# A minibinder against a bacterial ACT domain-containing protein

The target is a bacterial ACT domain-containing protein, and the binder has 91 residues. All structures and effects on binding described here come from computation, not measurement.

Target sequence: MRDLAIHVTHRPGEIARVATALGRKDVNIKSIAGMGMNTQGIIRIIPDDIEAARSALQDANIRFEESELATALLENKAGELAEVASKLMNVNVNIHAIYVIGLDGELVEVAMAVDDIKKAKKALE

Starting binder: SEQVQIQFGVRDADGKEVVDPNDASLPFEERVKKMAELFEEAFDNLTEESKKKIQDAVDELNKKGKTAMRKVEITLPSGRKLELRVLVIKN

This is the structural model for those sequences.
Amino acid sequence: MRDLAIHVTHRPGEIARVATALGRKDVNIKSIAGMGMNTQGIIRIIPDDIEAARSALQDANIRFEESELATALLENKAGELAEVASKLMNVNVNIHAIYVIGLDGELVEVAMAVDDIKKAKKALE
Amino acid sequence: SEQVQIQFGVRDADGKEVVDPNDASLPFEERVKKMAELFEEAFDNLTEESKKKIQDAVDELNKKGKTAMRKVEITLPSGRKLELRVLVIKN
Repeated sequence: MRDLAIHVTHRPGEIARVATALGRKDVNIKSIAGMGMNTQGIIRIIPDDIEAARSALQDANIRFEESELATALLENKAGELAEVASKLMNVNVNIHAIYVIGLDGELVEVAMAVDDIKKAKKALE
Repeated sequence: SEQVQIQFGVRDADGKEVVDPNDASLPFEERVKKMAELFEEAFDNLTEESKKKIQDAVDELNKKGKTAMRKVEITLPSGRKLELRVLVIKN
């Protein structure tokens, strides 16, 4: 599973340009996040079709970075997210983003963009 | 370090998908337009009331001192209600 960190400027219509590019390639978006309130310049998405999404952004000359996500299956309880985050912090792995990608009443699946995917996967085994 | 993330999934507060690129009841170009409108509302055109709700959630989460999230319901300028996840990530 992969995400795209999309760089947008504070110009009118930049967000619309990103959405239009993805929609023209019929990209399905599983999850979307903004980084920071009111700022930013980065929107993160998890597409169903990473190749179509990459192609759509490239064709529109939209700047992006792609990363592999680390996934974990958590109990739907308070403190479970903090515990996973602490496991990664304990091995000096930084978390860039956290997505809730599944809810099954009793279980929550999360995906995380991290600076060291190999360390993250090992810490979560 | 610390960062704030606002996530909304593909579903609204009623549990319906916010963006459905497979909705065959609409022409393709109309689906693209709806996606663009949603992105603009959610990232550029939040009301001051919605911004305050989100900021209040951020402030509450920051007091916990650890990575945490909560749900926040907002009303977009179009009148559409969205359920957001506001996250504070502590590294």

The binder's first strand pairs with the target's edge strand, making backbone hydrogen bonds to target I32, G34 and G36. Its first helix lies against the target helix running from I15 to R24, while its third strand covers target I95, I98 and V100. Each variant is built from and compared with the incumbent, the leading design at that point. Edits always name binder residues.

## 1. F8L, V19L, K34N and D44V

Together these edits give a predicted gain. At position 44, in the first helix, aspartate only grazed target I15, whereas valine nestles against R11, P12 and I15. L8 preserves the strand pairing with target I32, and positions 19 and 34 make no lasting contact. A nonpolar group plausibly suits the proline and isoleucine better than a charge, though V44 is not tested alone. All four edits are carried forward.

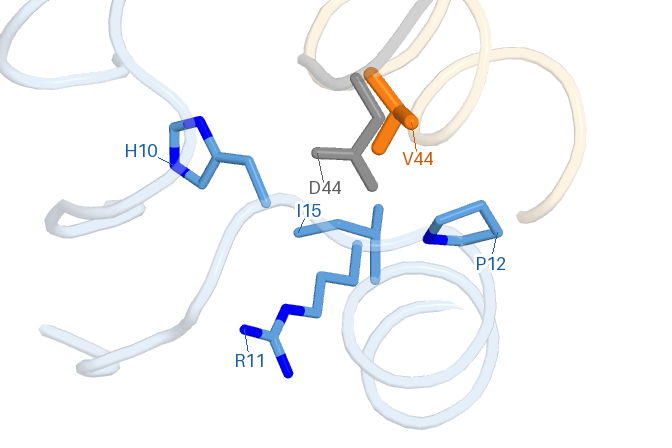
D44V beside target H10, R11, P12 and I15, with the old side chain gray, the new one orange and target residues blue. The close-ups each come from a single predicted structure, whose polar contacts are dashed; some don't hold up in repeat predictions, and the text doesn't count them.

## 2. R31I

This variant is less likely to bind, by the model. R31, in the first helix, formed a salt bridge with target D26, and isoleucine contacts nothing in its place. Binder V32 and M35 also lose contacts with the target helix, suggesting that the arginine helps seat this end of the binder. The incumbent stands.

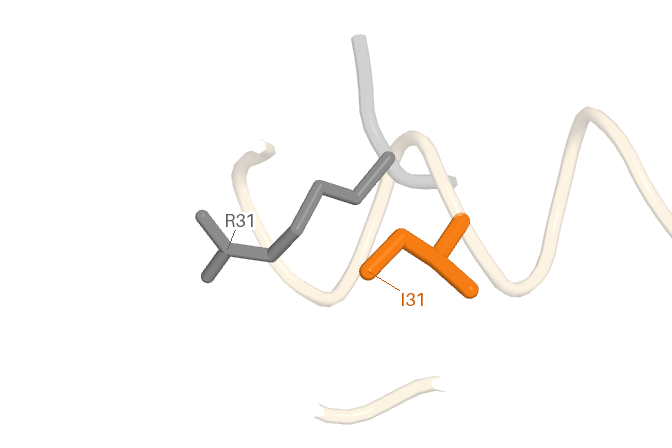
R31I, with the old binder laid onto the new pose and no target residue close enough to draw.

## 3. R31F and N91H

The pair is predicted to diminish binding and is dropped. Phenylalanine also forfeits the salt bridge to target D26. At the end of the third strand, histidine still touches target I95 but lacks the asparagine's hydrogen bond to that backbone and its contact with N94. Either loss could be responsible.

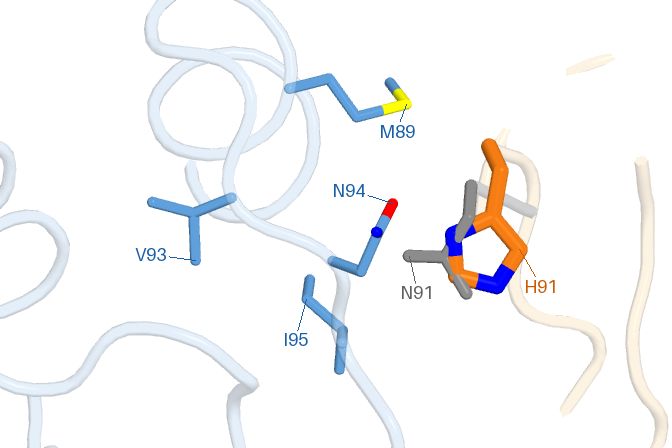
N91H beside target M89, V93, N94 and I95.

## 4. Q3H and A36H

Predicted binding is essentially unchanged. H3 trades contact with target M35 for contact and a backbone hydrogen bond with H96. H36 reaches target A16 and A19, but binder E40 loses its hold on A16. These exchanges may cancel, and the incumbent stays.

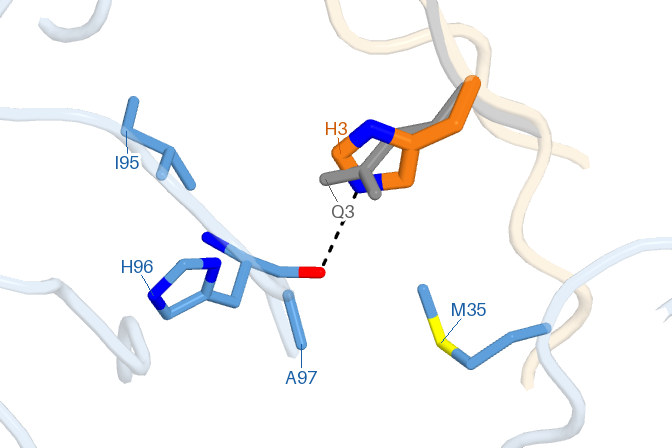
Q3H beside target M35, I95, H96 and A97.

## 5. Q3F, N22Q, F43L and M69Y

The model sees no appreciable change. F3 adds contact with target H96, Q22 lets go of N28, and Y69 retains L81 and V100. Leucine at 43 only skims the strand surface that phenylalanine covered at target I32, A33 and G34. A new salt bridge from binder R11 to target D104 may help offset this. None of the edits is kept.

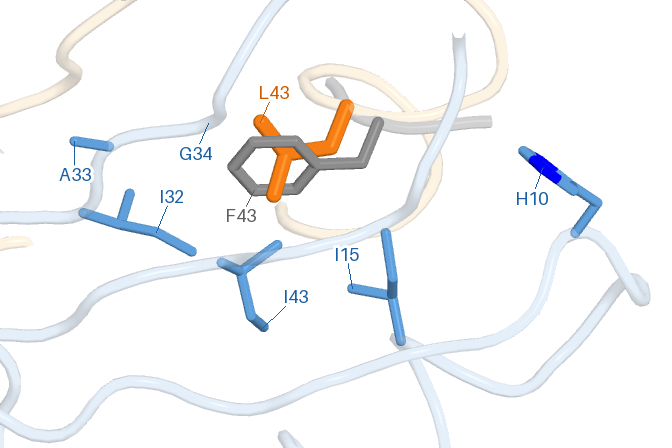
F43L beside target H10, I15, I32, A33, G34 and I43.

## 6. P21N and N62R

The result is a predicted gain, and this variant becomes the incumbent. In a binder loop, N21 hydrogen-bonds to the backbone of target V27, where proline had no persistent contact. Position 62, in the second helix, stays clear of the target either way. Asparagine, which can donate hydrogen bonds as proline cannot, seems the likelier contributor.

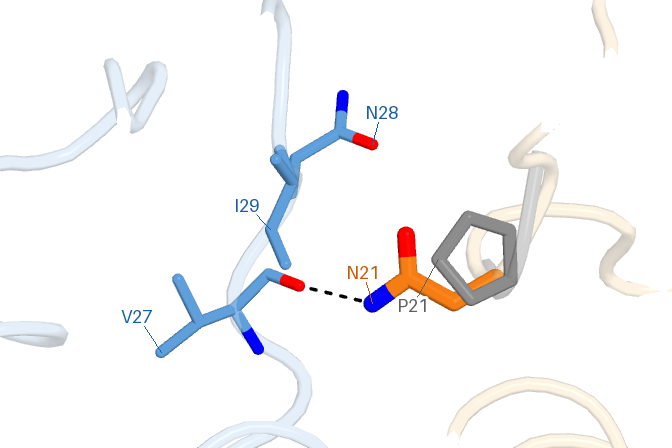
P21N beside target V27, N28 and I29.

## 7. V10N

This edit is predicted to boost binding and is adopted. Valine at this loop position had no regular partner, and asparagine only brushes target K30, while binder M69 loses contact with L81. A polar residue may be more comfortable beside lysine, but the contacts do not really explain the gain.

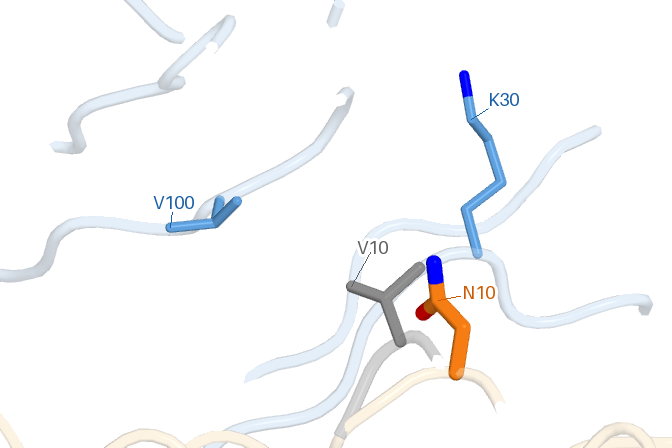
V10N beside target K30 and V100.

## 8. N21P

Restoring proline brings a predicted loss. N21, which in the incumbent rests against target N28, gives way to a residue with no lasting contact, and binder L19 slips off target I29. This isolated reversal supports a role for N21 in the earlier gain, perhaps through both contact and loop shape. Asparagine stays.

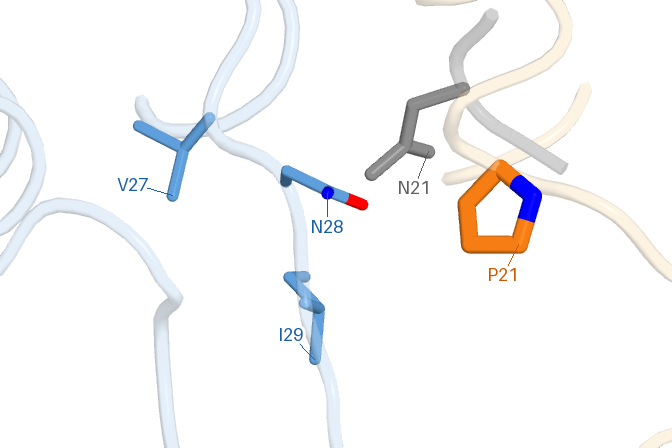
N21P beside target V27, N28 and I29.

## 9. E29D

The prediction hardly moves. Glutamate in the first helix formed a salt bridge with target R24, which the shorter aspartate does not maintain. That bridge apparently contributes little, as is common for ion pairs exposed to water. The incumbent keeps E29.

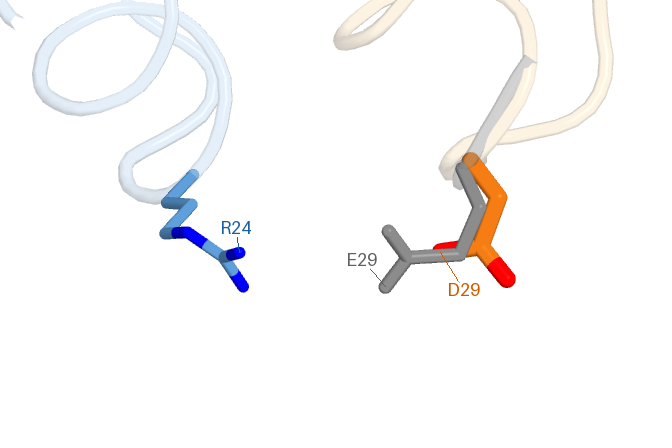
E29D beside target R24.

## 10. N21R and V32I

By the model, this variant is about as likely to bind as the incumbent, which remains. R21 exchanges contact with target N28 for a salt bridge to D26 and a hydrogen bond to the V27 backbone. I32 touches target T20, G23 and R24, just as valine did. Position 21 seems to accept more than one polar side chain, though the extra bonds bring no net benefit here.

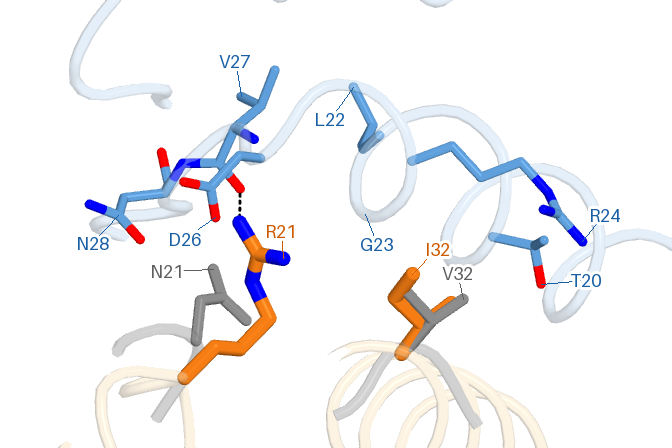
N21R and V32I beside target T20, L22, G23, R24, D26, V27 and N28.

## 11. F39G and I89T

These edits produce a predicted loss and are discarded. F39 spanned target I15, A19, I29 and I32, between helix and strand; glycine only grazes I15 and also tends to destabilize helices. In the third strand, threonine keeps target I95 but gives up A97 and I98. Both edits remove hydrophobic surface, and their shares cannot be separated.

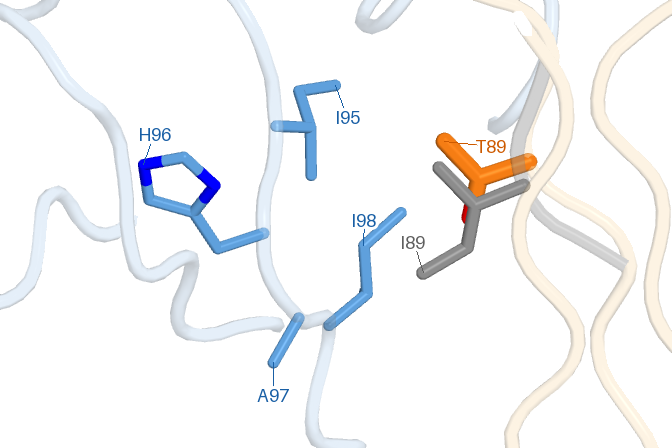
I89T beside target I95, H96, A97 and I98.

## 12. E29T, R31Y, R85K and N91D

A large predicted loss follows, so the incumbent holds. T29 abandons the salt bridge to target R24. Y31 reaches G23 and the V27 backbone, where R31 had only a faint contact with D26 in this incumbent, and K85 retains V100. D91 loses the hydrogen bond to the target I95 backbone. A charged aspartate cannot donate to a carbonyl as asparagine can, which may explain part of the drop.

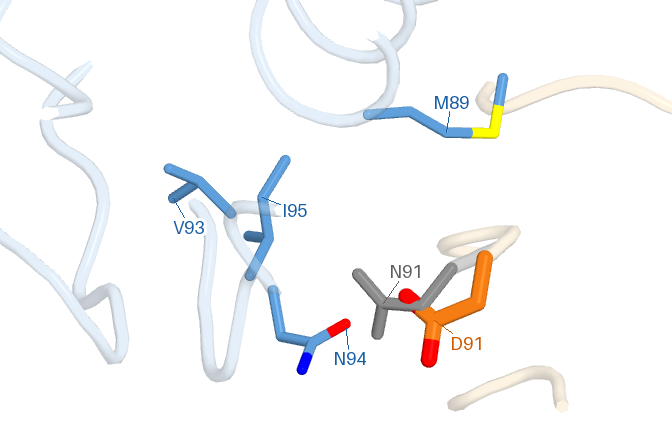
N91D beside target M89, V93, N94 and I95.

## 13. Q7L and M35P

The model rates this variant less likely to bind, and it is set aside. L7, in the first strand, touches target Y99 and V100 but cannot make glutamine's hydrogen bond to the V100 backbone. P35 gives up methionine's contacts with target A19, L22 and I29. Proline may also distort the binder's first helix.

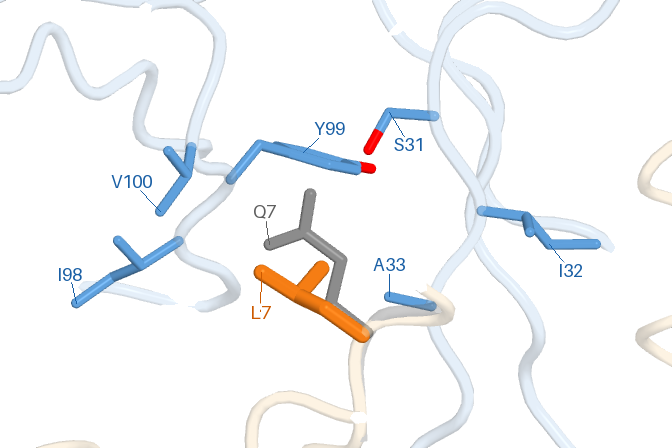
Q7L beside target S31, I32, A33, I98, Y99 and V100.

## 14. V4I, L19F, R31Y and F39E

Predicted binding falls sharply, and the variant is rejected. The binder shifts, losing the backbone bonds from position 4 to target G36 and from L8 to target I32. F19 keeps I32 but loses I29, which Y31 now touches. E39 retains only I15 of the patch that phenylalanine covered. A charge on this hydrophobic surface is a plausible cause, although no edit is isolated.

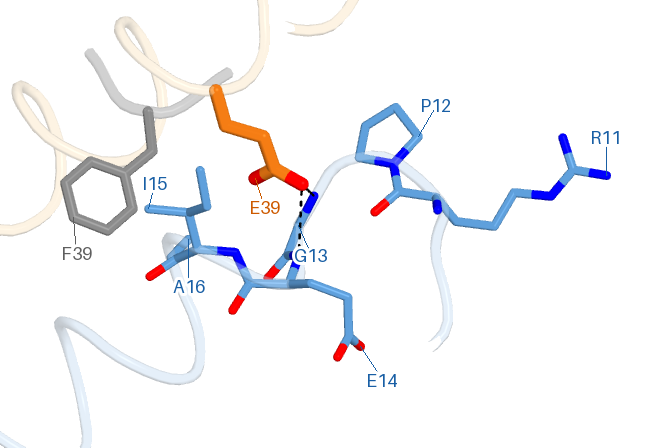
F39E beside target R11, P12, G13, E14, I15 and A16, with the old binder laid onto the new pose.

## 15. Q3D, L8F, M69T and N91R

This combination gives a large predicted loss and is not kept. D3 has little contact left with target M35, T69 swaps V100 for L81, and F8 preserves the pairing with I32. R91 only skims target M89 and I95, losing the backbone hydrogen bond. Every replacement of N91 has lost this bond and fared worse, though always alongside other edits.

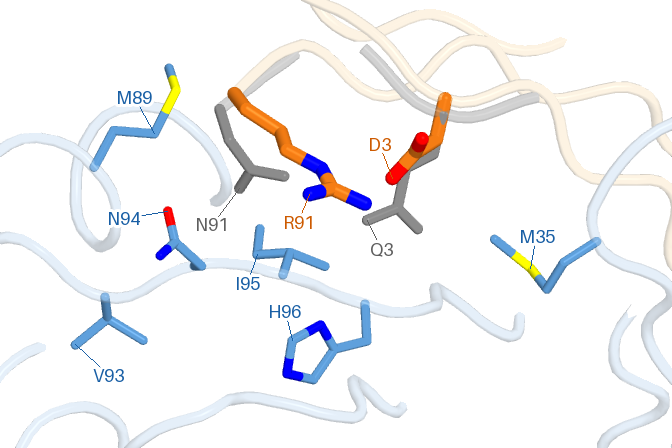
N91R and Q3D beside target M35, M89, V93, N94, I95 and H96.

## 16. Q7L, F28E, I54L and K66N

The edits are predicted to diminish binding, leaving the incumbent in place. L7 again trades the hydrogen bond to target V100 for nonpolar contact. E28 hardly reaches target R24, against which phenylalanine rested, despite the complementary charge. L54 and N66 retain target M37 and A82. The contact changes point toward positions 7 and 28 without distinguishing them.

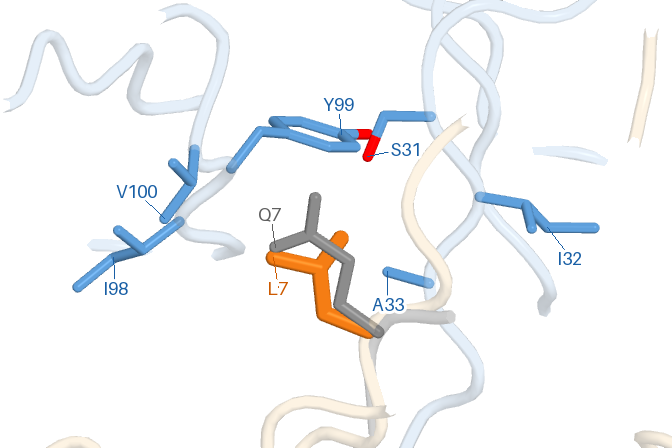
Q7L beside target S31, I32, A33, I98, Y99 and V100.

## What this target wants from a binder

The best design is variant 7, carrying F8L, V10N, V19L, P21N, K34N, D44V and N62R. The model considers it far more likely to bind than the starting design and is confident of its interface.

Final binder: SEQVQIQLGNRDADGKEVLDNNDASLPFEERVKNMAELFEEAFVNLTEESKKKIQDAVDELRKKGKTAMRKVEITLPSGRKLELRVLVIKN

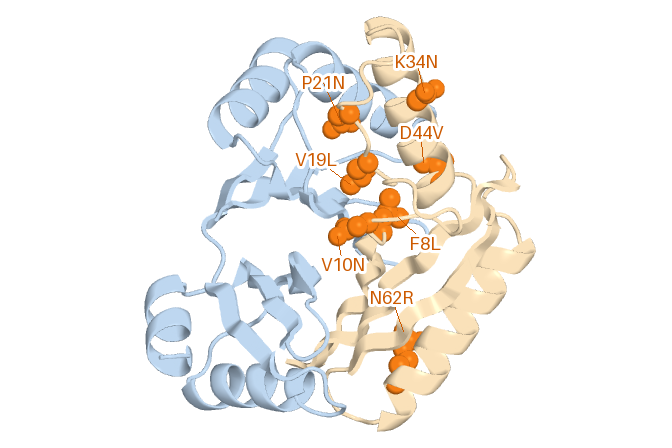
The final complex, with the target pale blue, the binder pale orange and side chains that differ from the start as orange spheres.

The predictions favor a binder whose positions 4, 6 and 8 pair with the target's edge strand, backed by hydrophobic side chains. Binder M35 and F39 cover the patch around target A19 and I29, V44 meets I15, and I89 covers I95, A97 and I98.

Around this core, they favor polar side chains: Q7 and N91 bonding to the target backbone, asparagine at 10, asparagine or possibly arginine at 21, and arginine at 31 near target D26. The salt bridge from binder E29 appears dispensable.

They disfavor proline at 21 and isoleucine at 31, each tested alone. On the weaker evidence of combined edits, they also argue against proline at 35, glycine or glutamate at 39, threonine at 89, and replacements that sacrifice the hydrogen bonds of Q7 or N91.